Scientist: The target is the Type I restriction enzyme R protein N-terminal domain-containing protein from Bacillaceae.

Target sequence: MKLNNKVNQINKTRDSFELLFEHKSHVKIQLFCNLFEELGWDYTHPCQSRFERPNIGENAATGVYLDHKLKPIILFETKGIKENIDTHIKQTSEYYSTEESVKVAILTNMVDMYFFSDFETPGVMDKTPFYKINFPSTTKQDLGFLELFEREYFLDHHNELYDKWKEQYLLLKDI

Starting binder: STPAEIEARDRQKVEAAVKQIKKMIKENAGKTVDALIGIIEKYVNEQLAKLENPDMIEMLKTLFNIIKRRLQ

Computed backbone of the complex, before any changes:
Amino acid sequence: MKLNNKVNQINKTRDSFELLFEHKSHVKIQLFCNLFEELGWDYTHPCQSRFERPNIGENAATGVYLDHKLKPIILFETKGIKENIDTHIKQTSEYYSTEESVKVAILTNMVDMYFFSDFETPGVMDKTPFYKINFPSTTKQDLGFLELFEREYFLDHHNELYDKWKEQYLLLKDI
Amino acid sequence: STPAEIEARDRQKVEAAVKQIKKMIKENAGKTVDALIGIIEKYVNEQLAKLENPDMIEMLKTLFNIIKRRLQ
């Protein structure tokens, strides 16, 4: 219920300020991190998140969420709402390879959101996302999938989720 | 049957359903995306009715949603 309201609020904000959200840093803070704050991830807390990676350089449109041992567990990369995120998968995979502890990478312009892991080769991001969300047309099942990323739940169950998602991913390979 | 035996049996049914869906995609390649999804959805609903384990029911539903999005 609360998550659905947040998604609706984010959709309205994105559509009301489209020129602002052509800039990936605004998408990162005001849309993506706003969503994940509803899921319990405090983007302002240095024990829960880190932005800008030393070898990335420029605009800090990437970040990680941390586990209880302060290891990166979720990597994310945001783009402006008009960017085609399909053309950025390789860049996200390069960031993934520098983070040994990451289990999920999220690539998004907050119109589409792609979720990746390393089910084919541990440590190497898969070329195909294991889940996709289109935010203008978010379904009840999509909201259920997002709820799995609630911070306390995800940190307690991420290994179980990884195994379940891996099984689903491998079953659907070649579709 | 024990819960573990029911889960194992239902898992085999889910795996078989995915194999059949792959075959249906090949056999219906000439149809529109919407027509293909409709055929697959009818089949999935029939298979869901045969499952008992709640986790396997949810798994097949999730798999169908992912398949649907890949076809669109």
């Amino acid at each position: 219920m609360k998550l659905n309201n947040k998604v609706n609020q984010i959709n309205k904000t994105r559509d009301s300020f489209e020129l602002l959200f052509e800039h990936k840093s605004h998408v990162k803070i005001q849309l993506f991190c706003n969503l994940f704050e509803e899921l319990g991830w405090d983007y302002t807390h240095p024990c829960q998140s880190r932005f800008e990676r030393p070898n990335i350089g420029e605009n800090a449109a990437t970040g990680v969420y941390l586990d209880h041992k302060l290891k990166p567990i979720i990597l994310f990369e945001t783009k402006g709402i008009k960017e085609n995120i399909d053309t950025h998968i390789k860049q996200t995979s390069e960031y993934y390879s520098t983070e040994e502890s990451v289990k999920v990478a999220i690539l998004t312009n907050m119109v589409d959101m792609y979720f990746f892991s390393d089910f084919e080769t541990p440590g190497v991001m898969d070329k195909t996302p294991f889940y996709k969300i289109n935010f203008p047309s978010t379904t009840k099942q999509d909201l259920g999938f997002l709820e799995l990323f609630e911070r306390e739940y995800f940190l307690d169950h991420h290994n179980e989720l990884y195994d379940k998602w891996k099984e689903q991913y491998l079953l659907l390979k070649d579709i | 049957s024990t819960p573990a035996e029911i889960e194992a049996r239902d898992r085999q049914k889910v795996e078989a359903a995915v194999k059949q869906i792959k075959k249906m995609i090949k056999e219906n390649a000439g149809k529109t995306v919407d027509a293909l999804i409709g055929i697959i959805e009818k089949y999935v609903n029939e298979q869901l009715a045969k499952l008992e384990n709640p986790d396997m029911i949810e798994m097949l539903k999730t798999l169908f949603n992912i398949i649907k999005r890949r076809l669109q």

Colleague: All structures and binding effects here are computed, and none has been checked by experiment.

Scientist: What does A16K do in the binder's first helix?

Colleague: A16 has no steady target contact, and computed binding is essentially unchanged. Lysine finds no partner either, so alanine stays.

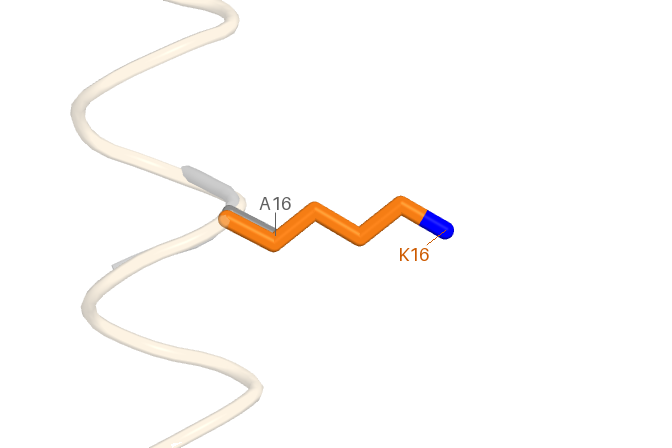
Binder mutation A16K, old side chain gray and new orange, with no target residue (otherwise blue) near enough to draw. Only one of the repeated predictions is pictured each time, with dashes for its possible hydrogen bonds; the text counts only contacts that most of the models share.

Scientist: And R69L, in helix 3?

Colleague: R69 forms a salt bridge with target D142 and hydrogen-bonds to the backbone of target K132. The mutant ranks lower. Leucine can make neither interaction, which probably explains the drop, and binder I66 also loses its contact with target Y131.

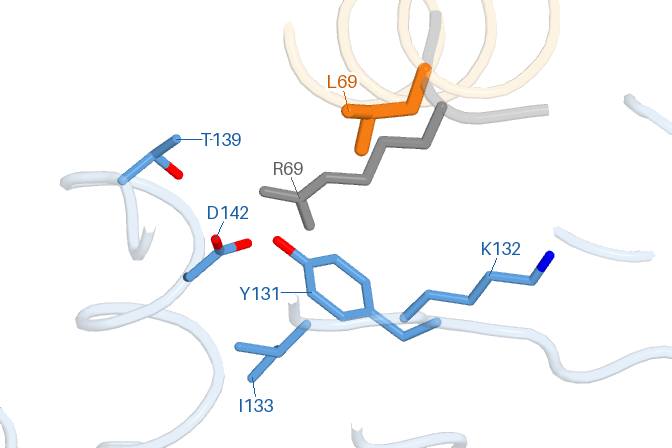
R69L beside target Y131, K132 and D142.

Scientist: What about I66L+R70V?

Colleague: I66 rests against target Y131 and L172, while R70 hydrogen-bonds to the L172 backbone. Computed binding goes down. Leucine keeps both partners, and valine touches target I175 but cannot supply the hydrogen bond. That loss may be responsible, though neither mutation is isolated.

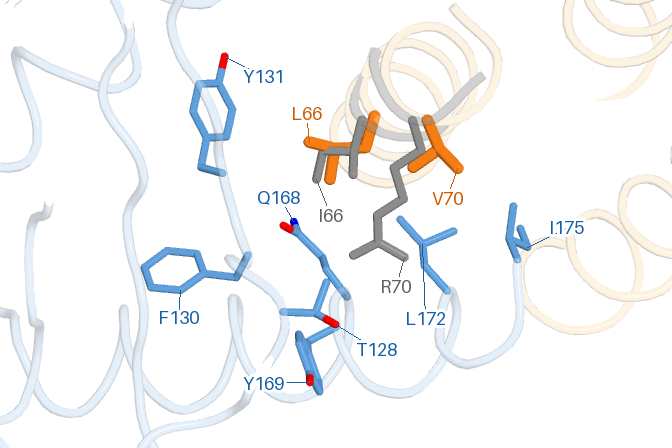
I66L+R70V with target Y131, L172 and I175.

Scientist: How does K22S+R69L fare?

Colleague: K22, in helix 1, hydrogen-bonds to the target backbone at L171 and K173 and lies against I175; R69 holds target K132 and D142. This mutant ranks far lower, with no reliable binding pose. It falls further than R69L alone, suggesting that the lysine's reach matters too.

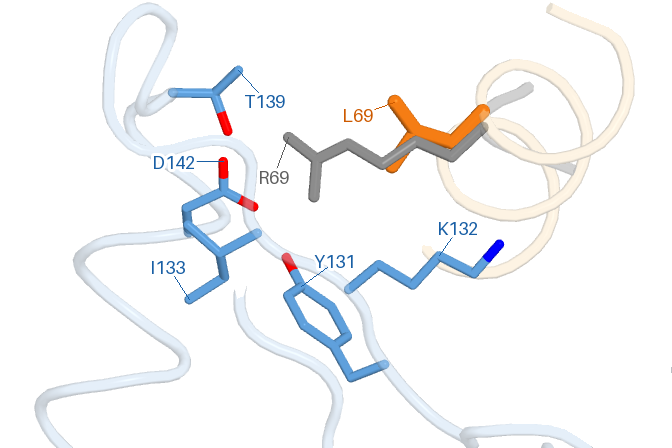
R69L from the pair, near target K132 and D142.

Scientist: Suppose two tyrosines go in, K22Y+I67Y?

Colleague: K22 engages the end of the target chain, and I67, in helix 3, nestles against target L172 and I175. The pair is predicted to diminish binding sharply. No dependable pose emerges, so crowding by the rings is only a guess.

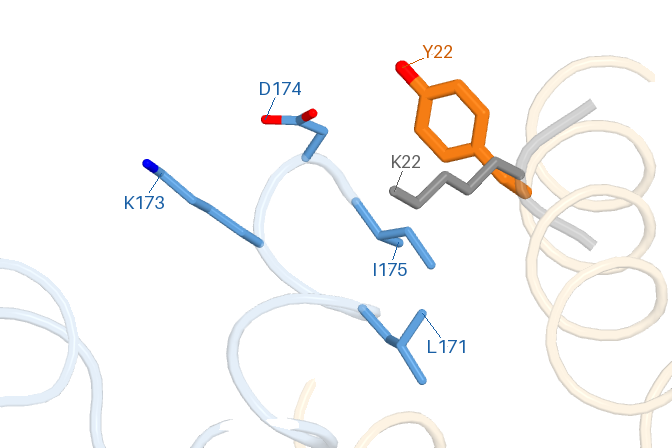
K22Y near target L171, K173 and I175.

Scientist: What happens with G38K+L63M?

Colleague: G38, in helix 2, has no steady target contact; L63, in helix 3, touches target Q168 and L172. Computed binding goes up, and this becomes the running best. Methionine keeps both contacts and adds target L171, while K38 gains none. The flexible methionine may fit this nonpolar patch better, though replacing glycine could also steady helix 2.

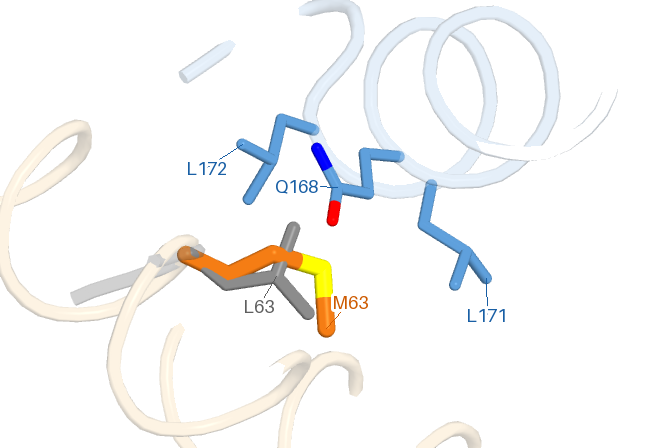
L63M with target Q168, L171 and L172.

Scientist: On that background, what does E15L+I67F do?

Colleague: E15, in helix 1, touches target L171 and sits near the like-charged E167; I67 meets target L172 and I175. The mutant is expected to reduce affinity greatly, and the binder cannot be placed with confidence. Both mutants with a ring at 67 behave this way, hinting at limited room, but each carries a second mutation.

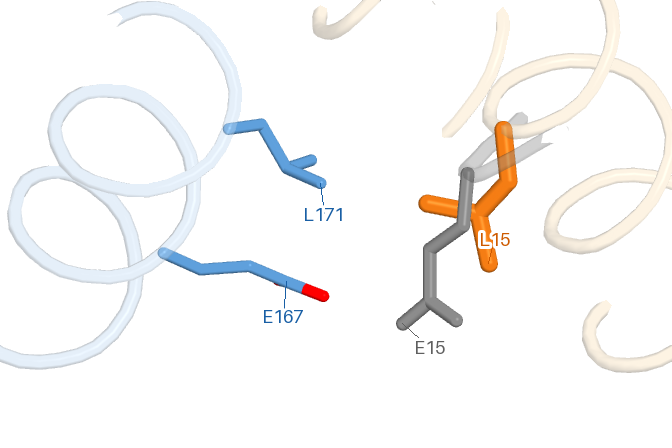
E15L beside target E167 and L171.

Scientist: And N65Q?

Colleague: N65, in helix 3, touches and hydrogen-bonds to target Q141. The mutant ranks about level with the running best. Glutamine still touches Q141 and bonds to target Y131, T139 and D142, while binder K61 gains a backbone hydrogen bond to Q141. The extra bonds bring no evident gain, perhaps because polar groups must shed water to form them. N65 stays.

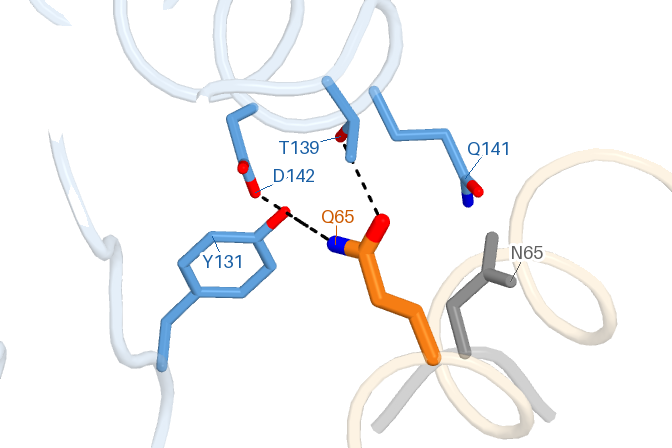
N65Q among target Y131, T139, Q141 and D142.

Scientist: What about M59H+M63W, both in helix 3?

Colleague: M59 lies against target E167 and Q168, and M63 against Q168, L171 and L172. Computed binding goes down steeply. The binder adopts a different pose, with W63 on target T44 and H59 lacking a steady partner. Possibly the original site cannot accommodate rigid rings in place of the methionines.

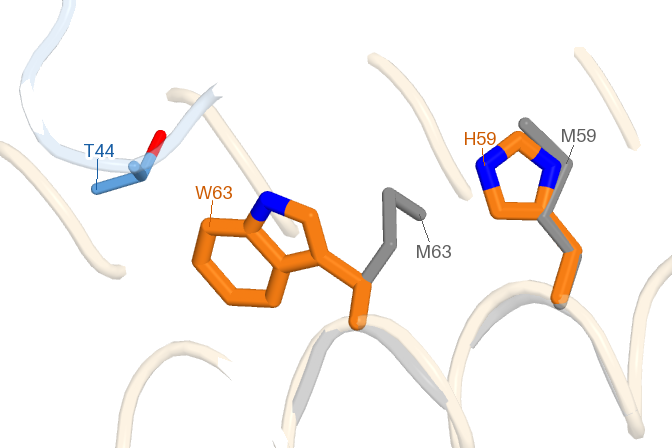
M59H+M63W with target T44, the old binder overlaid on the new pose.

Scientist: How does R11Y compare?

Colleague: R11, in helix 1, forms a salt bridge with target E167. The mutant ranks lower. Tyrosine touches target L171, and binder E15 no longer sits close to E167, but apparently neither makes up for the lost charge pairing.

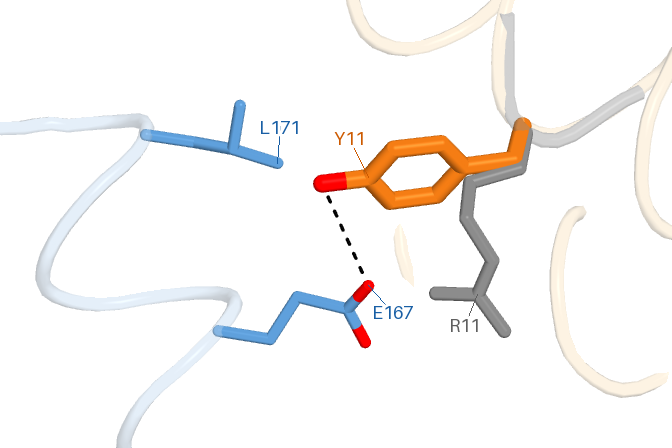
R11Y beside target E167 and L171.

Scientist: What does reversing a charge with D34K do?

Colleague: D34, in helix 2, makes no lasting contact with the target. Computed binding holds about steady. Lysine makes none either, and it is not kept.

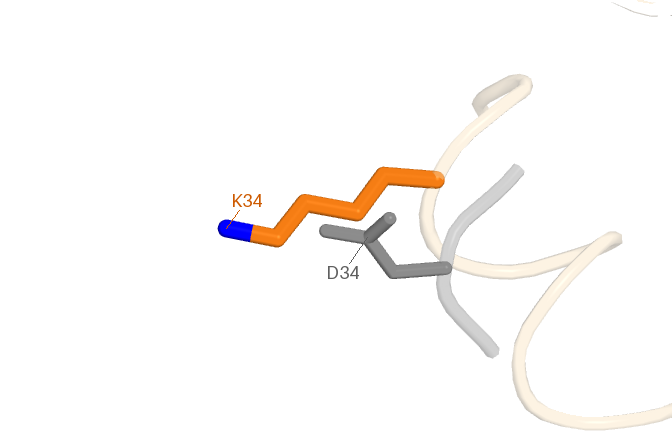
D34K, with no target residue close enough to show.

Scientist: And M63L+N65V?

Colleague: M63 covers target Q168, L171 and L172, and N65 bonds to target Q141. Predicted affinity hardly moves, so the running best stands. Leucine gives up L171, and valine touches Q141 without a hydrogen bond. Either those losses are minor or the mutations offset each other, which cautions against crediting methionine alone for the earlier gain.

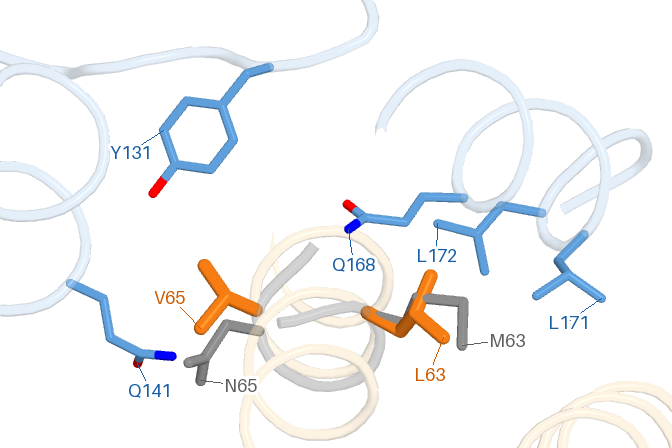
M63L+N65V with target Q141, Q168, L171 and L172.

Scientist: What about T62G, in helix 3?

Colleague: T62 hydrogen-bonds to target Q141. The mutation is predicted to diminish binding. Glycine makes no steady contact, and binder K22 loses its bond to the backbone of target K173. Removing the side chain probably leaves a gap and may loosen the helix.

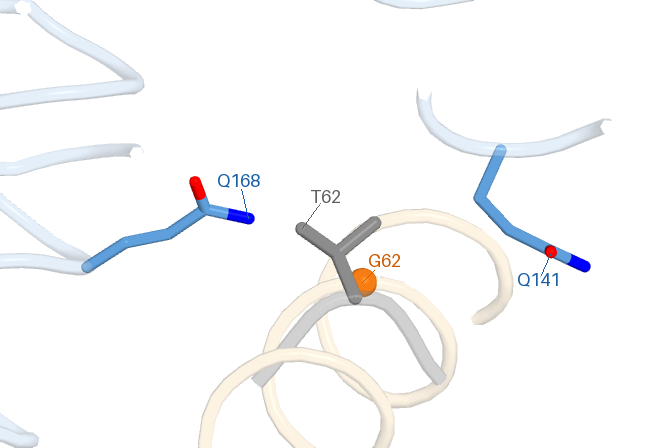
T62G near target Q141 and Q168.

Scientist: How does E58D fare in the same helix?

Colleague: E58 has no stable partner on the target, and the mutant ranks about the same. Aspartate has none either, although binder T62 now touches target Q168. The mutation is not carried forward.

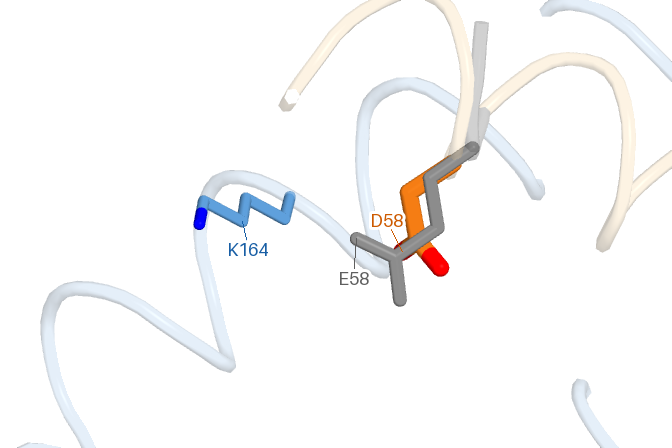
E58D near target K164.

Scientist: And E58Q+N65K?

Colleague: Of the two old residues, only N65 engages the target, at Q141. Computed binding goes down. Q58 remains unengaged, while K65 touches target T139 and Q141, hydrogen-bonding to T139 instead. These contacts don't explain the drop, since the mutants with glutamine or valine at 65 also lack that residue's bond to Q141.

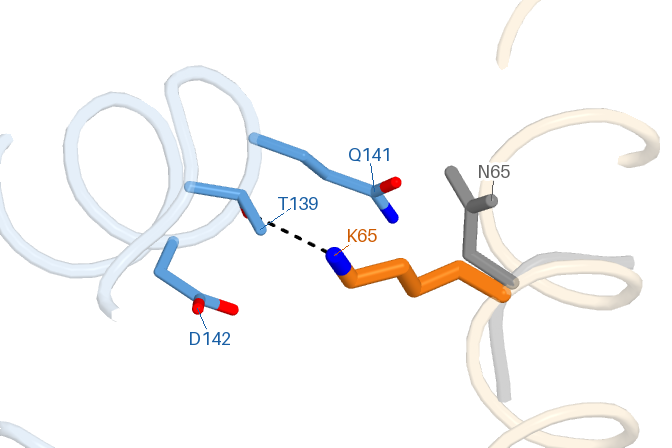
N65K with target T139, Q141 and D142.

Scientist: What happens with E15M+K22Y?

Colleague: E15 rests on target L171 near E167, and K22 bonds to the target backbone at L171 and K173. The mutant ranks far lower. Methionine still touches L171; tyrosine keeps the L171 bond and the contact with target I175 but loses the K173 bond. Lysine's charged tip may suit this stretch of backbone better, though E15M could share the blame.

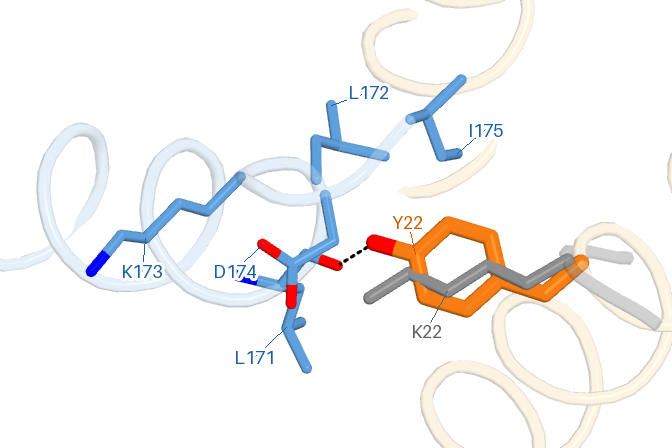
K22Y alongside target L171, K173 and I175.

Scientist: What does T62I do?

Colleague: It replaces the threonine that hydrogen-bonds to target Q141. The mutation is expected to enhance affinity and joins the running best. Isoleucine presses against Q141 without that bond. Taken with glycine's result, this suggests that filling the space matters more than the hydroxyl.

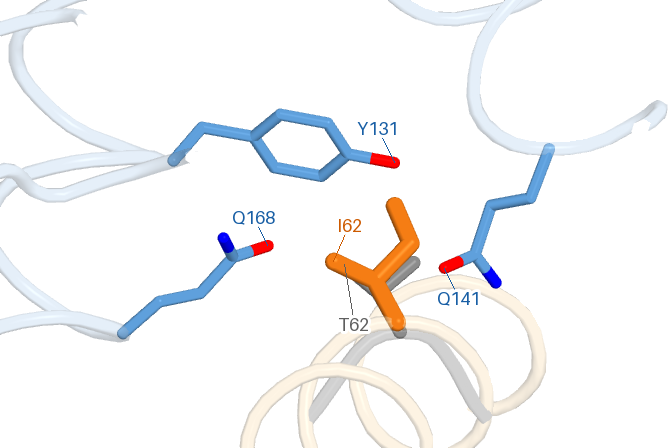
T62I with target Y131, Q141 and Q168.

Scientist: Which design is best overall?

Colleague: The one carrying G38K+T62I+L63M. It ranks far higher than the start, and its interface is predicted with confidence.

Final binder: STPAEIEARDRQKVEAAVKQIKKMIKENAGKTVDALIKIIEKYVNEQLAKLENPDMIEMLKIMFNIIKRRLQ

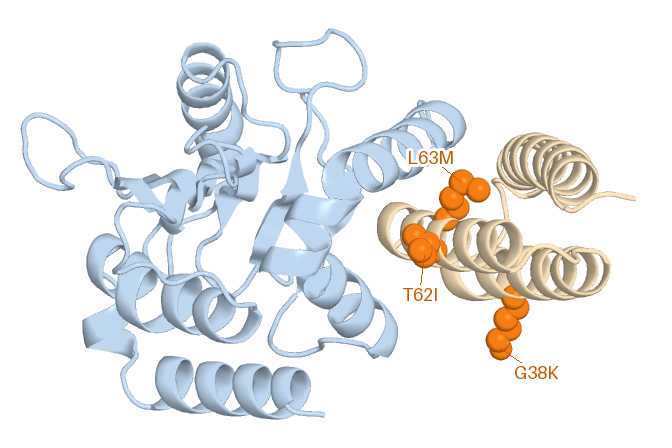
The final complex, target pale blue and binder pale orange, with side chains that differ from the start as orange spheres.

Scientist: So what does this target want from a binder?

Colleague: The predictions favor a nonpolar face on binder helix 3. I62 meets target Q141, M59 lies along target E167 and Q168, and M63, I66 and I67 gather around target L172, reaching L171, Y131 and I175 respectively. From helix 1, E15 and V18 also touch target L171.

Around that face, they favor long, positively charged side chains: R11 for target E167, R69 for target D142 and the K132 backbone, and K22 and R70 for the backbone near the target's end. Single mutations support R11 and R69, while the case for K22 and R70 rests on pairs.

They argue against glycine at binder position 62 and, from paired mutations only, against rings at 22, 59, 63 and 67. Extra hydrogen bonds at 65 and the substitutions at 16, 34 and 58 offer no predicted gain.